Designing a minibinder for NADP-reducing hydrogenase subunit HndA

The target, HndA from Bacillota, has this sequence, which may be one domain of the protein: MSTVCSTHKCDLSLLDSVIEQWKGEQGGLLPIMQHAQEVCGCISEDVQHYISQKTGEPVTKIYGIATFYSQFTLSPRGRHTVSMCMGTACYVRGGAKIFEELQKELEIEPGCTTNDRLFTLEATRCIGCCGLAPAMMIDGEVYGRLTTDLIHGIIDKYRQKG

The starting binder is: SPRIEEIMKEIKKYIEKGDEKGAYRYVNKEFEKLSIEEKYELLDEVYALLPPGKKAEQYYKNAEKSLEAGKLDMALGFIQLLVLLRIRAQQ

The predicted pose of the binder on its target:
């Protein structure tokens, strides 16, 4: 079964003022897209079509900008990225249970972002921490030898930071 | 260069006024006239107007990437975003 994220909808009318401000200006697509990234969290297909419809710019141009520059994402990204190692060694040492617990704790499916845009959950290949399995990484910090009972405390630390 | 120094004086006037569209159009007009070396200099001078920050660094790196790739319209756009960021920081 393919994983489908819950609908992450942005009120696209929030873009109307920046679109009116900048449409028709040479290079005005960038300030519009930057605002859309900040307000909506991503340059999703819906955002692309809305900007295209309002500005007259082709969707292919908007997509090309969004994929060329890393400041734009095509799907919502959380403030913190939780990357669970699902390489073979981590998997056989209980990584799947840890990943299930992360999904329960965050109430999202893999590849998705929490509704408050605080966390994105992803599975990744082995991060090179052989002695630390099962392990995950949050914002560059490695958490190893994980058990399911540790997950809430680790995640809650980031919730309190915001 | 004396040319970039004069451009920066004008940009600072738009910043003092909080005039986002005026700054945007002025930078657009002057950018087209600049040599590639002057375009890099303008980027560096505009970036210097901003305190350290994640957005400023991101726009700077993207402008530089755009210049290296010959995507001059995009380089202009990121330089303009740096100026807008500076204007909005004072509000």
């Amino acid at each position: 079964m393919s994983t489908v994220c819950s609908t992450h909808k942005c009120d696209l009318s929030l873009l109307d003022s920046v679109i009116e401000q900048w449409k028709g200006e040479q290079g005005g697509l960038l300030p519009i897209m930057q605002h859309a990234q900040e307000v909506c969290g991503c340059i999703s297909e819906d955002v692309q079509h809305y900007i295209s419809q309002k500005t007259g710019e082709p969707v292919t141009k908007i997509y090309g900008i969004a994929t060329f520059y890393s400041q734009f994402t095509l799907s919502p990204r959380g403030r913190h990225t939780v990357s669970m190692c699902m390489g073979t060694a981590c998997y056989v040492r209980g990584g799947a249970k840890i990943f299930e617990e992360l999904q329960k704790e965050l109430e999202i499916e893999p590849g998705c972002t929490t509704n408050d845009r605080l966390f994105t959950l992803e599975a990744t290949r082995c991060i090179g921490c052989c002695g630390l399995a099962p392990a995950m990484m949050i914002d560059g910090e490695v958490y190893g030898r994980l058990t399911t009972d540790l997950i809430h405390g680790i995640i809650d630390k980031y919730r309190q930071k915001g | 260069s004396p040319r970039i120094e004069e451009i920066m004086k004008e940009i600072k006037k738009y910043i003092e006024k909080g005039d986002e569209k005026g700054a945007y159009r002025y930078v657009n007009k002057e950018f087209e006239k600049l040599s590639i070396e002057e375009k890099y200099e303008l980027l560096d001078e505009v970036y210097a107007l901003l305190p350290p920050g994640k957005k400023a660094e991101q726009y700077y790196k993207n402008a530089e990437k755009s210049l290296e790739a010959g995507k001059l319209d995009m380089a202009l756009g990121f330089i303009q975003l740096l100026v807008l960021l500076r204007i909005r920081a004072q509000q």

All structures here are computed, and every verdict on binding is a prediction drawn from a modeled interface, not a measurement.

Step 1. The swap L81M, in the binder's fifth helix, is computed to be favorable. Leu81 rests against the target's helical residues Leu30 and Pro31. Met81 keeps these contacts and also reaches target Gln34, although binder Tyr59 loses its hydrogen bond to that glutamine. Methionine is unbranched and flexible, which probably lets it cover more of this surface while remaining nonpolar. The variant becomes the baseline.

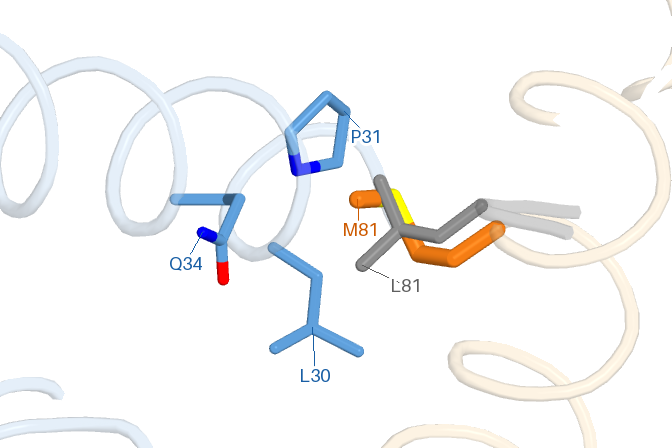
L81M, with the old side chain in gray, the new one in orange, and target Leu30, Pro31 and Gln34 in blue. Dashes in these pictures mark polar contacts in a single prediction; only those that persist from model to model count as bonds in the text.

Step 2. With E32N, in the second helix, predicted affinity is essentially unchanged. Glu32 only grazes the target's loop residue Gln26, and the shorter, neutral Asn32 makes no lasting contact. There seems to be little interaction here to lose, and the baseline stays as it is.

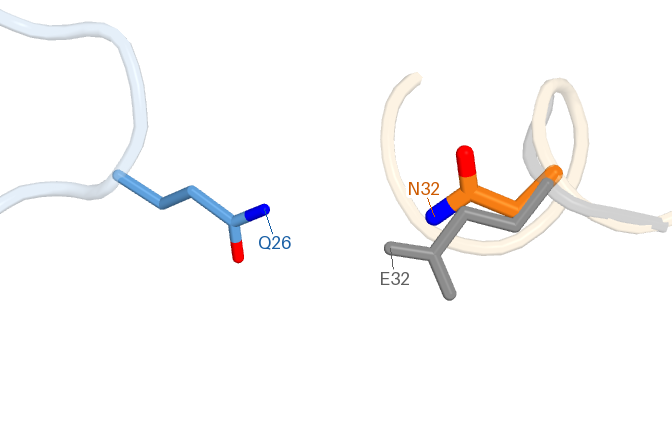
E32N near target Gln26.

Step 3. M74H, in the fifth helix, gives a poorer predicted binder. Met74 lies against a hydrophobic patch formed by target Leu30, Ile65 and Tyr69. His74 touches and hydrogen-bonds to Tyr69 but leaves the other residues, and binder Lys21 stops resting on target Gln21. In this setting, the new bond apparently does not repay the lost nonpolar contact. Met74 is retained.

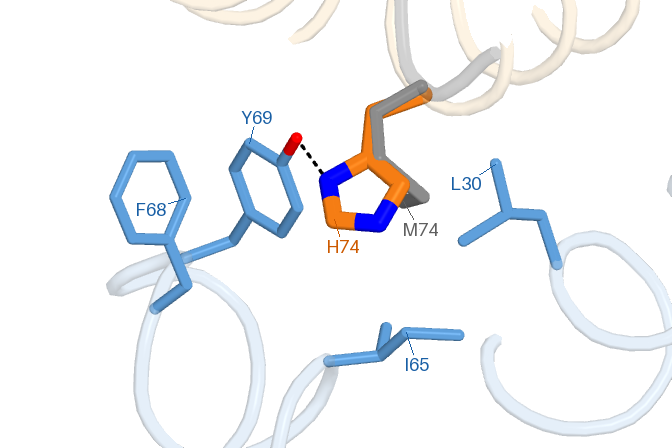
M74H with target Leu30, Ile65, Phe68 and Tyr69.

Step 4. F78W, a turn further along that helix, is predicted to bind much more tightly. Phe78 meets target Leu30, Tyr69 and Gln71, and Trp78 extends this set to Phe72. The larger ring system likely fills the aromatic-rich site more completely. The gain comes even though binder Lys21 loses its side contact with target Gln21 and binder Tyr24 loses a hydrogen bond to the backbone of target Gly27. Trp78 joins Met81 in the baseline.

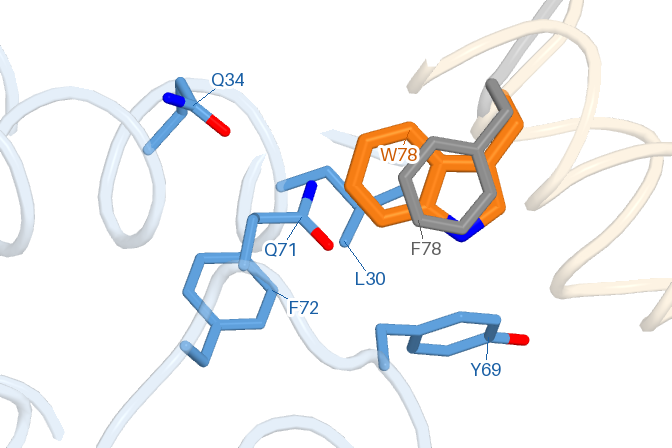
F78W among target Leu30, Gln34, Tyr69, Gln71 and Phe72.

Step 5. For Y24K, in the second helix, predicted affinity is lower. Tyr24 lies across target Trp22 and Gly27. Lys24 keeps the Trp22 contact and hydrogen-bonds to the backbone of Gln26, but no longer covers Gly27. Elsewhere, binder Lys21 regains contact with target Gln21, while binder Met74 leaves target Leu30. The lysine finds no acidic partner in this model, so it may offer too little to replace a flat ring. The swap is set aside.

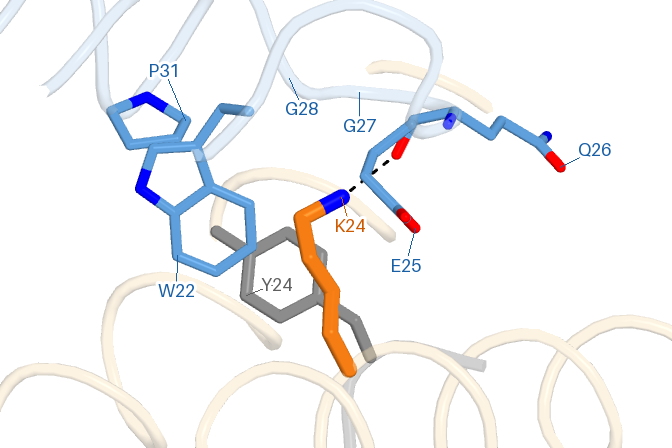
Y24K beside target Trp22, Glu25, Gln26, Gly27, Gly28 and Pro31.

Step 6. Y59W, in the fourth helix, is computed to be unfavorable. Tyrosine and tryptophan both lean on target Gln34, and the only other difference is that binder Lys21 gains contact with target Gln21. The contacts do not explain the decline. The baseline keeps Tyr59.

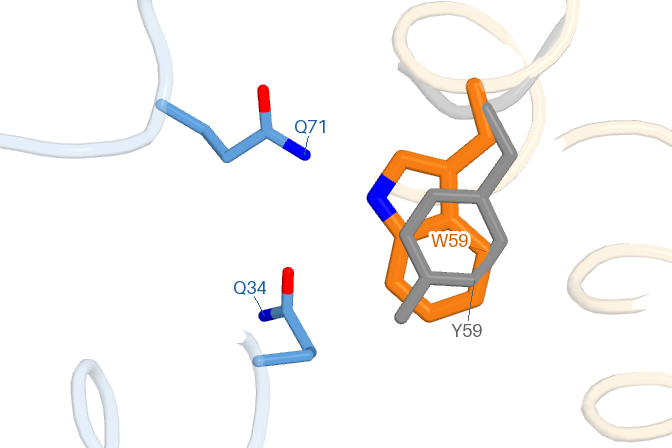
Y59W with target Gln34 and Gln71.

Step 7. Combining E20Y, K65M, K71M and L76Y yields a design predicted to bind more weakly. Tyr20 stays against target Trp22 but lacks the hydrogen bond from Glu20 to target Gln21. Met65 touches target Phe68 and Tyr69, yet cannot donate the bond that Lys65 makes to the Phe68 backbone. Met71, in a binder loop, meets Phe68 as the lysine did. Leu76 brushes target Gln26, whereas Tyr76 has no stable partner, and binder Tyr24 comes away from target Gly27. The lost hydrogen bonds are a plausible cause, but no swap can be singled out, and none is kept.

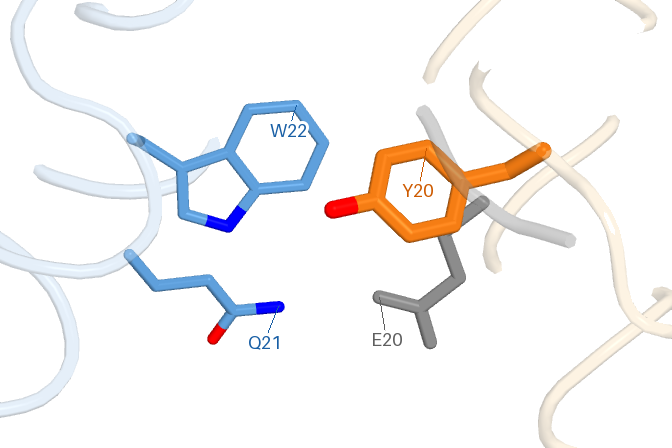
E20Y next to target Gln21 and Trp22.

Step 8. The set Y24K, K55F, K65A and W78D is computed to be strongly unfavorable. The variant cannot be placed reliably on the target, so only the old contacts can be read. The swaps remove the Tyr24 ring from target Trp22 and Gly27, the Lys55 salt bridge to target Glu38, the Lys65 hold on target Phe68, and the Trp78 ring from its site. A small, charged aspartate should suit that largely hydrophobic site badly, though its share of the loss is unknown. The baseline stands.

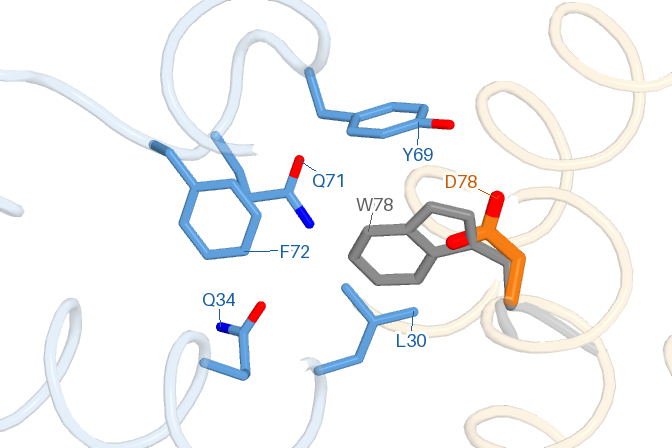
W78D with target Leu30, Gln34, Tyr69, Gln71 and Phe72, the variant laid onto the earlier design's pose.

Step 9. M74H, now made alongside Trp78, gives a much poorer predicted binder. As in step 3, histidine touches and hydrogen-bonds to target Tyr69 while giving up methionine's contacts with Leu30 and Ile65. Binder Glu20 also leaves target Trp22. A salt bridge from binder Lys21 to target Glu25 and a bond from binder Tyr24 to the target's Gly27 backbone do not compensate. Uncovering the hydrophobic patch again looks costly, and Met74 remains.

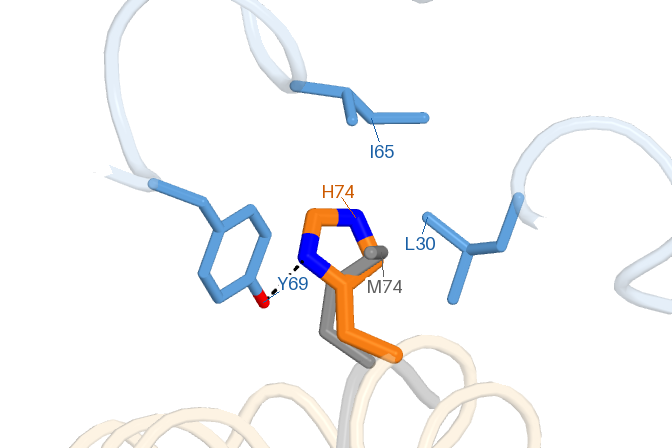
M74H against target Leu30, Ile65 and Tyr69.

Step 10. K55D, in the fourth helix, leaves predicted affinity about where it was. Lys55 forms a salt bridge with target Glu38, while Asp55 has no persistent target contact. Binder Lys21 meanwhile picks up contact with target Gln21. The tolerance of a charge reversal suggests that this bridge contributes little, as is common for ion pairs exposed to water. The baseline keeps Lys55.

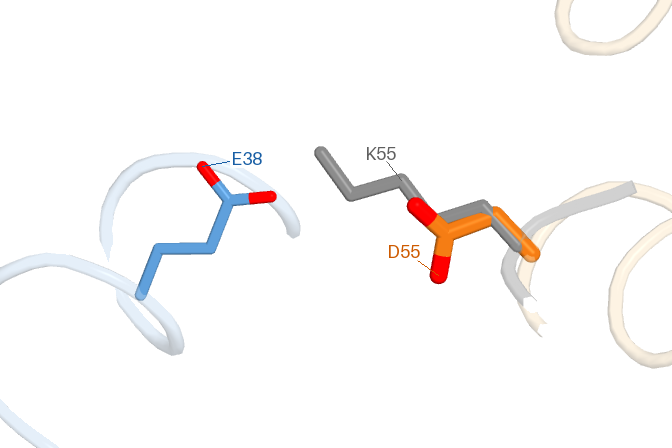
K55D and target Glu38.

Step 11. With E20Q, Q58Y, K71R and M81K together, predicted affinity is far lower. No trustworthy bound arrangement emerges. In the baseline, Glu20 engages target Gln21 and Trp22, Gln58 meets target Gln71, Lys71 meets target Phe68, and Met81 covers target Leu30, Pro31 and Gln34. Bringing a charge to the nonpolar Leu30 and Pro31 is a reasonable suspect, but M81K is not tested alone. All four swaps are dropped.

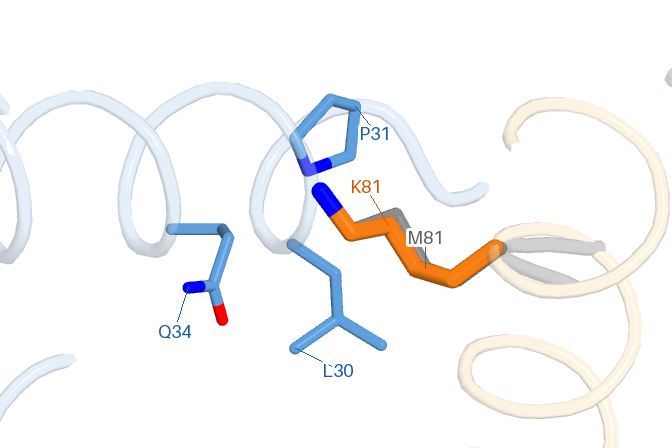
M81K with target Leu30, Pro31 and Gln34, the variant laid onto the earlier design's pose.

Step 12. A variant carrying E20T, R25H, N28Y and W78L is predicted to bind far more weakly. Its position on the target is too uncertain to assign contacts. The swaps disturb Glu20 at target Gln21 and Trp22, the Arg25 salt bridge to target Glu25, Asn28 at target Gln26, and the Trp78 site. Leucine is hydrophobic but much smaller than tryptophan and may leave that site underfilled. This would agree with step 4, though the other swaps could also be responsible. The baseline is unchanged.

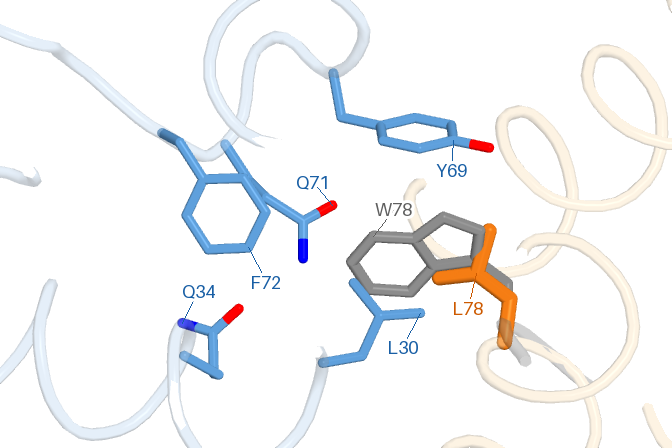
W78L amid target Leu30, Gln34, Tyr69, Gln71 and Phe72.

Step 13. Y24K, E32N, Y59W and M74H together make a better predicted binder. Each was neutral or unfavorable alone, but their contacts now differ. Lys24 keeps target Trp22, gives up Gly27, hydrogen-bonds to the Gln21 backbone, and lies along Glu25 in a salt bridge. Asn32 bonds to target Gln26, which Glu32 does not hold, and Trp59 adds a hydrogen bond to the contact with target Gln34. His74 bonds to target Tyr69 while preserving methionine's contacts with Leu30, Ile65 and Tyr69.

Binder Asp73 also gains a hydrogen bond to target Gln26, and both it and Leu76 settle against that residue. In exchange, binder Glu20 releases target Gln21 and Trp22, and binder Lys21 loses its bond to the Gln21 backbone. A likely reading is that the binder sits slightly differently, allowing new polar bonds without uncovering the hydrophobic patch. The credit belongs to the combination, which becomes the baseline.

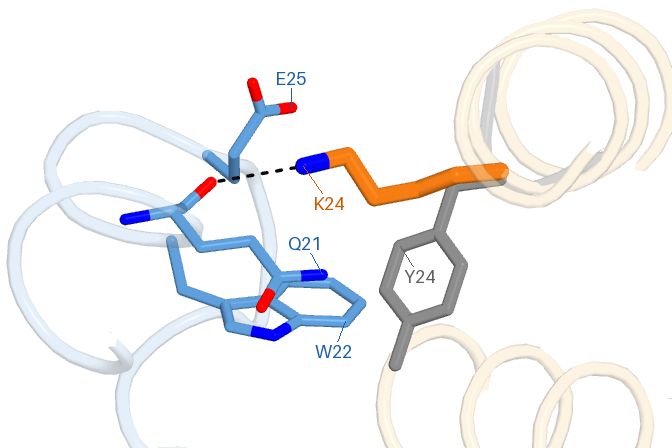
Y24K with target Gln21, Trp22 and Glu25, the old binder laid onto the new pose.

Step 14. S66A, in the fourth helix, is computed to be roughly neutral. Ser66 hydrogen-bonds to target Tyr69, which Ala66 only skims. That bond appears dispensable, perhaps because binder His74 also bonds to the tyrosine. Ser66 stays in the baseline.

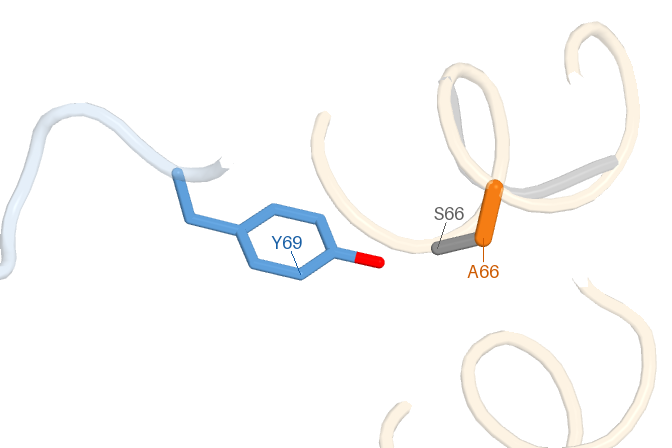
S66A beside target Tyr69.

Step 15. The group K24G, N28L, N32E and K55Q is computed to be highly unfavorable. The prediction settles on no dependable binding mode. Glycine removes the Lys24 side chain that engages target Gln21, Trp22 and Glu25, and may also loosen the helix. The other swaps replace the Asn32 that bonds to target Gln26, the Asn28 that just reaches it, and the Lys55 that pairs with target Glu38. Step 10 makes position 55 a less likely cause, but the effects cannot be separated. None is carried forward.

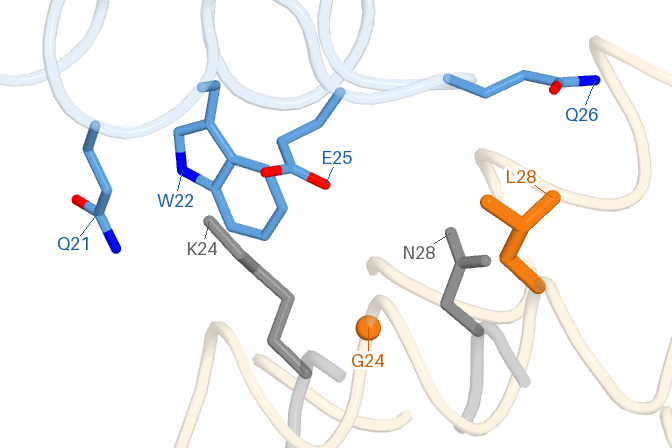
K24G and N28L with target Gln21, Trp22, Glu25 and Gln26.

The best design is the baseline from step 13, carrying Y24K, E32N, Y59W, M74H, F78W and L81M. It is predicted to bind much more tightly than the starting design, through a confidently modeled interface.

Its sequence is: SPRIEEIMKEIKKYIEKGDEKGAKRYVNKEFNKLSIEEKYELLDEVYALLPPGKKAEQWYKNAEKSLEAGKLDHALGWIQMLVLLRIRAQQ

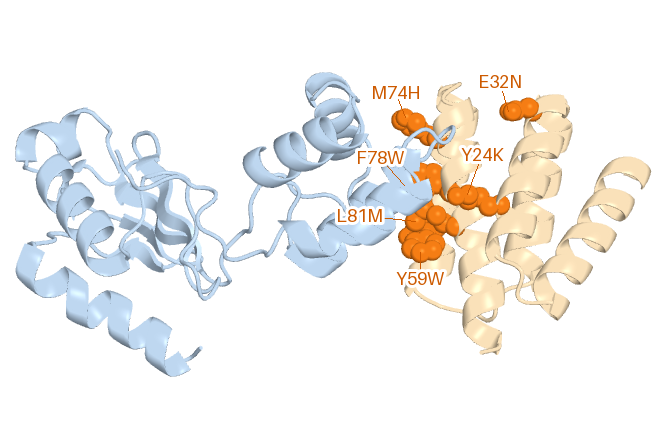
The final complex, with the target in pale blue, the binder in pale orange, and side chains that differ from the start as orange spheres.

The predictions favor a binder whose fifth helix covers the target's hydrophobic surface. Binder position 78 does best with a large aromatic ring, tryptophan, against target Leu30, Tyr69 and Phe72. Position 81 favors a flexible nonpolar chain, methionine, across target Leu30, Pro31 and Gln34. Position 74 needs to reach target Leu30 and Ile65 as well as Tyr69, which methionine does and histidine does only in the step 13 combination.

Around this core, the favored design places polar partners together: binder Lys24 at target Gln21, Trp22 and Glu25, binder Asn32 and Asp73 at target Gln26, and binder Trp59 at target Gln34. Binder Lys65 and Lys71 flank target Phe68, though neither is tested alone. The bonds from binder Lys55 and Ser66 appear to matter little.

The predictions argue against installing Lys24, Trp59 or His74 singly, and against accepting a hydrogen bond at the price of hydrophobic coverage. Small or charged residues at position 78, a charge at 81 and glycine at 24 also look worth avoiding, although that evidence comes only from variants with several swaps.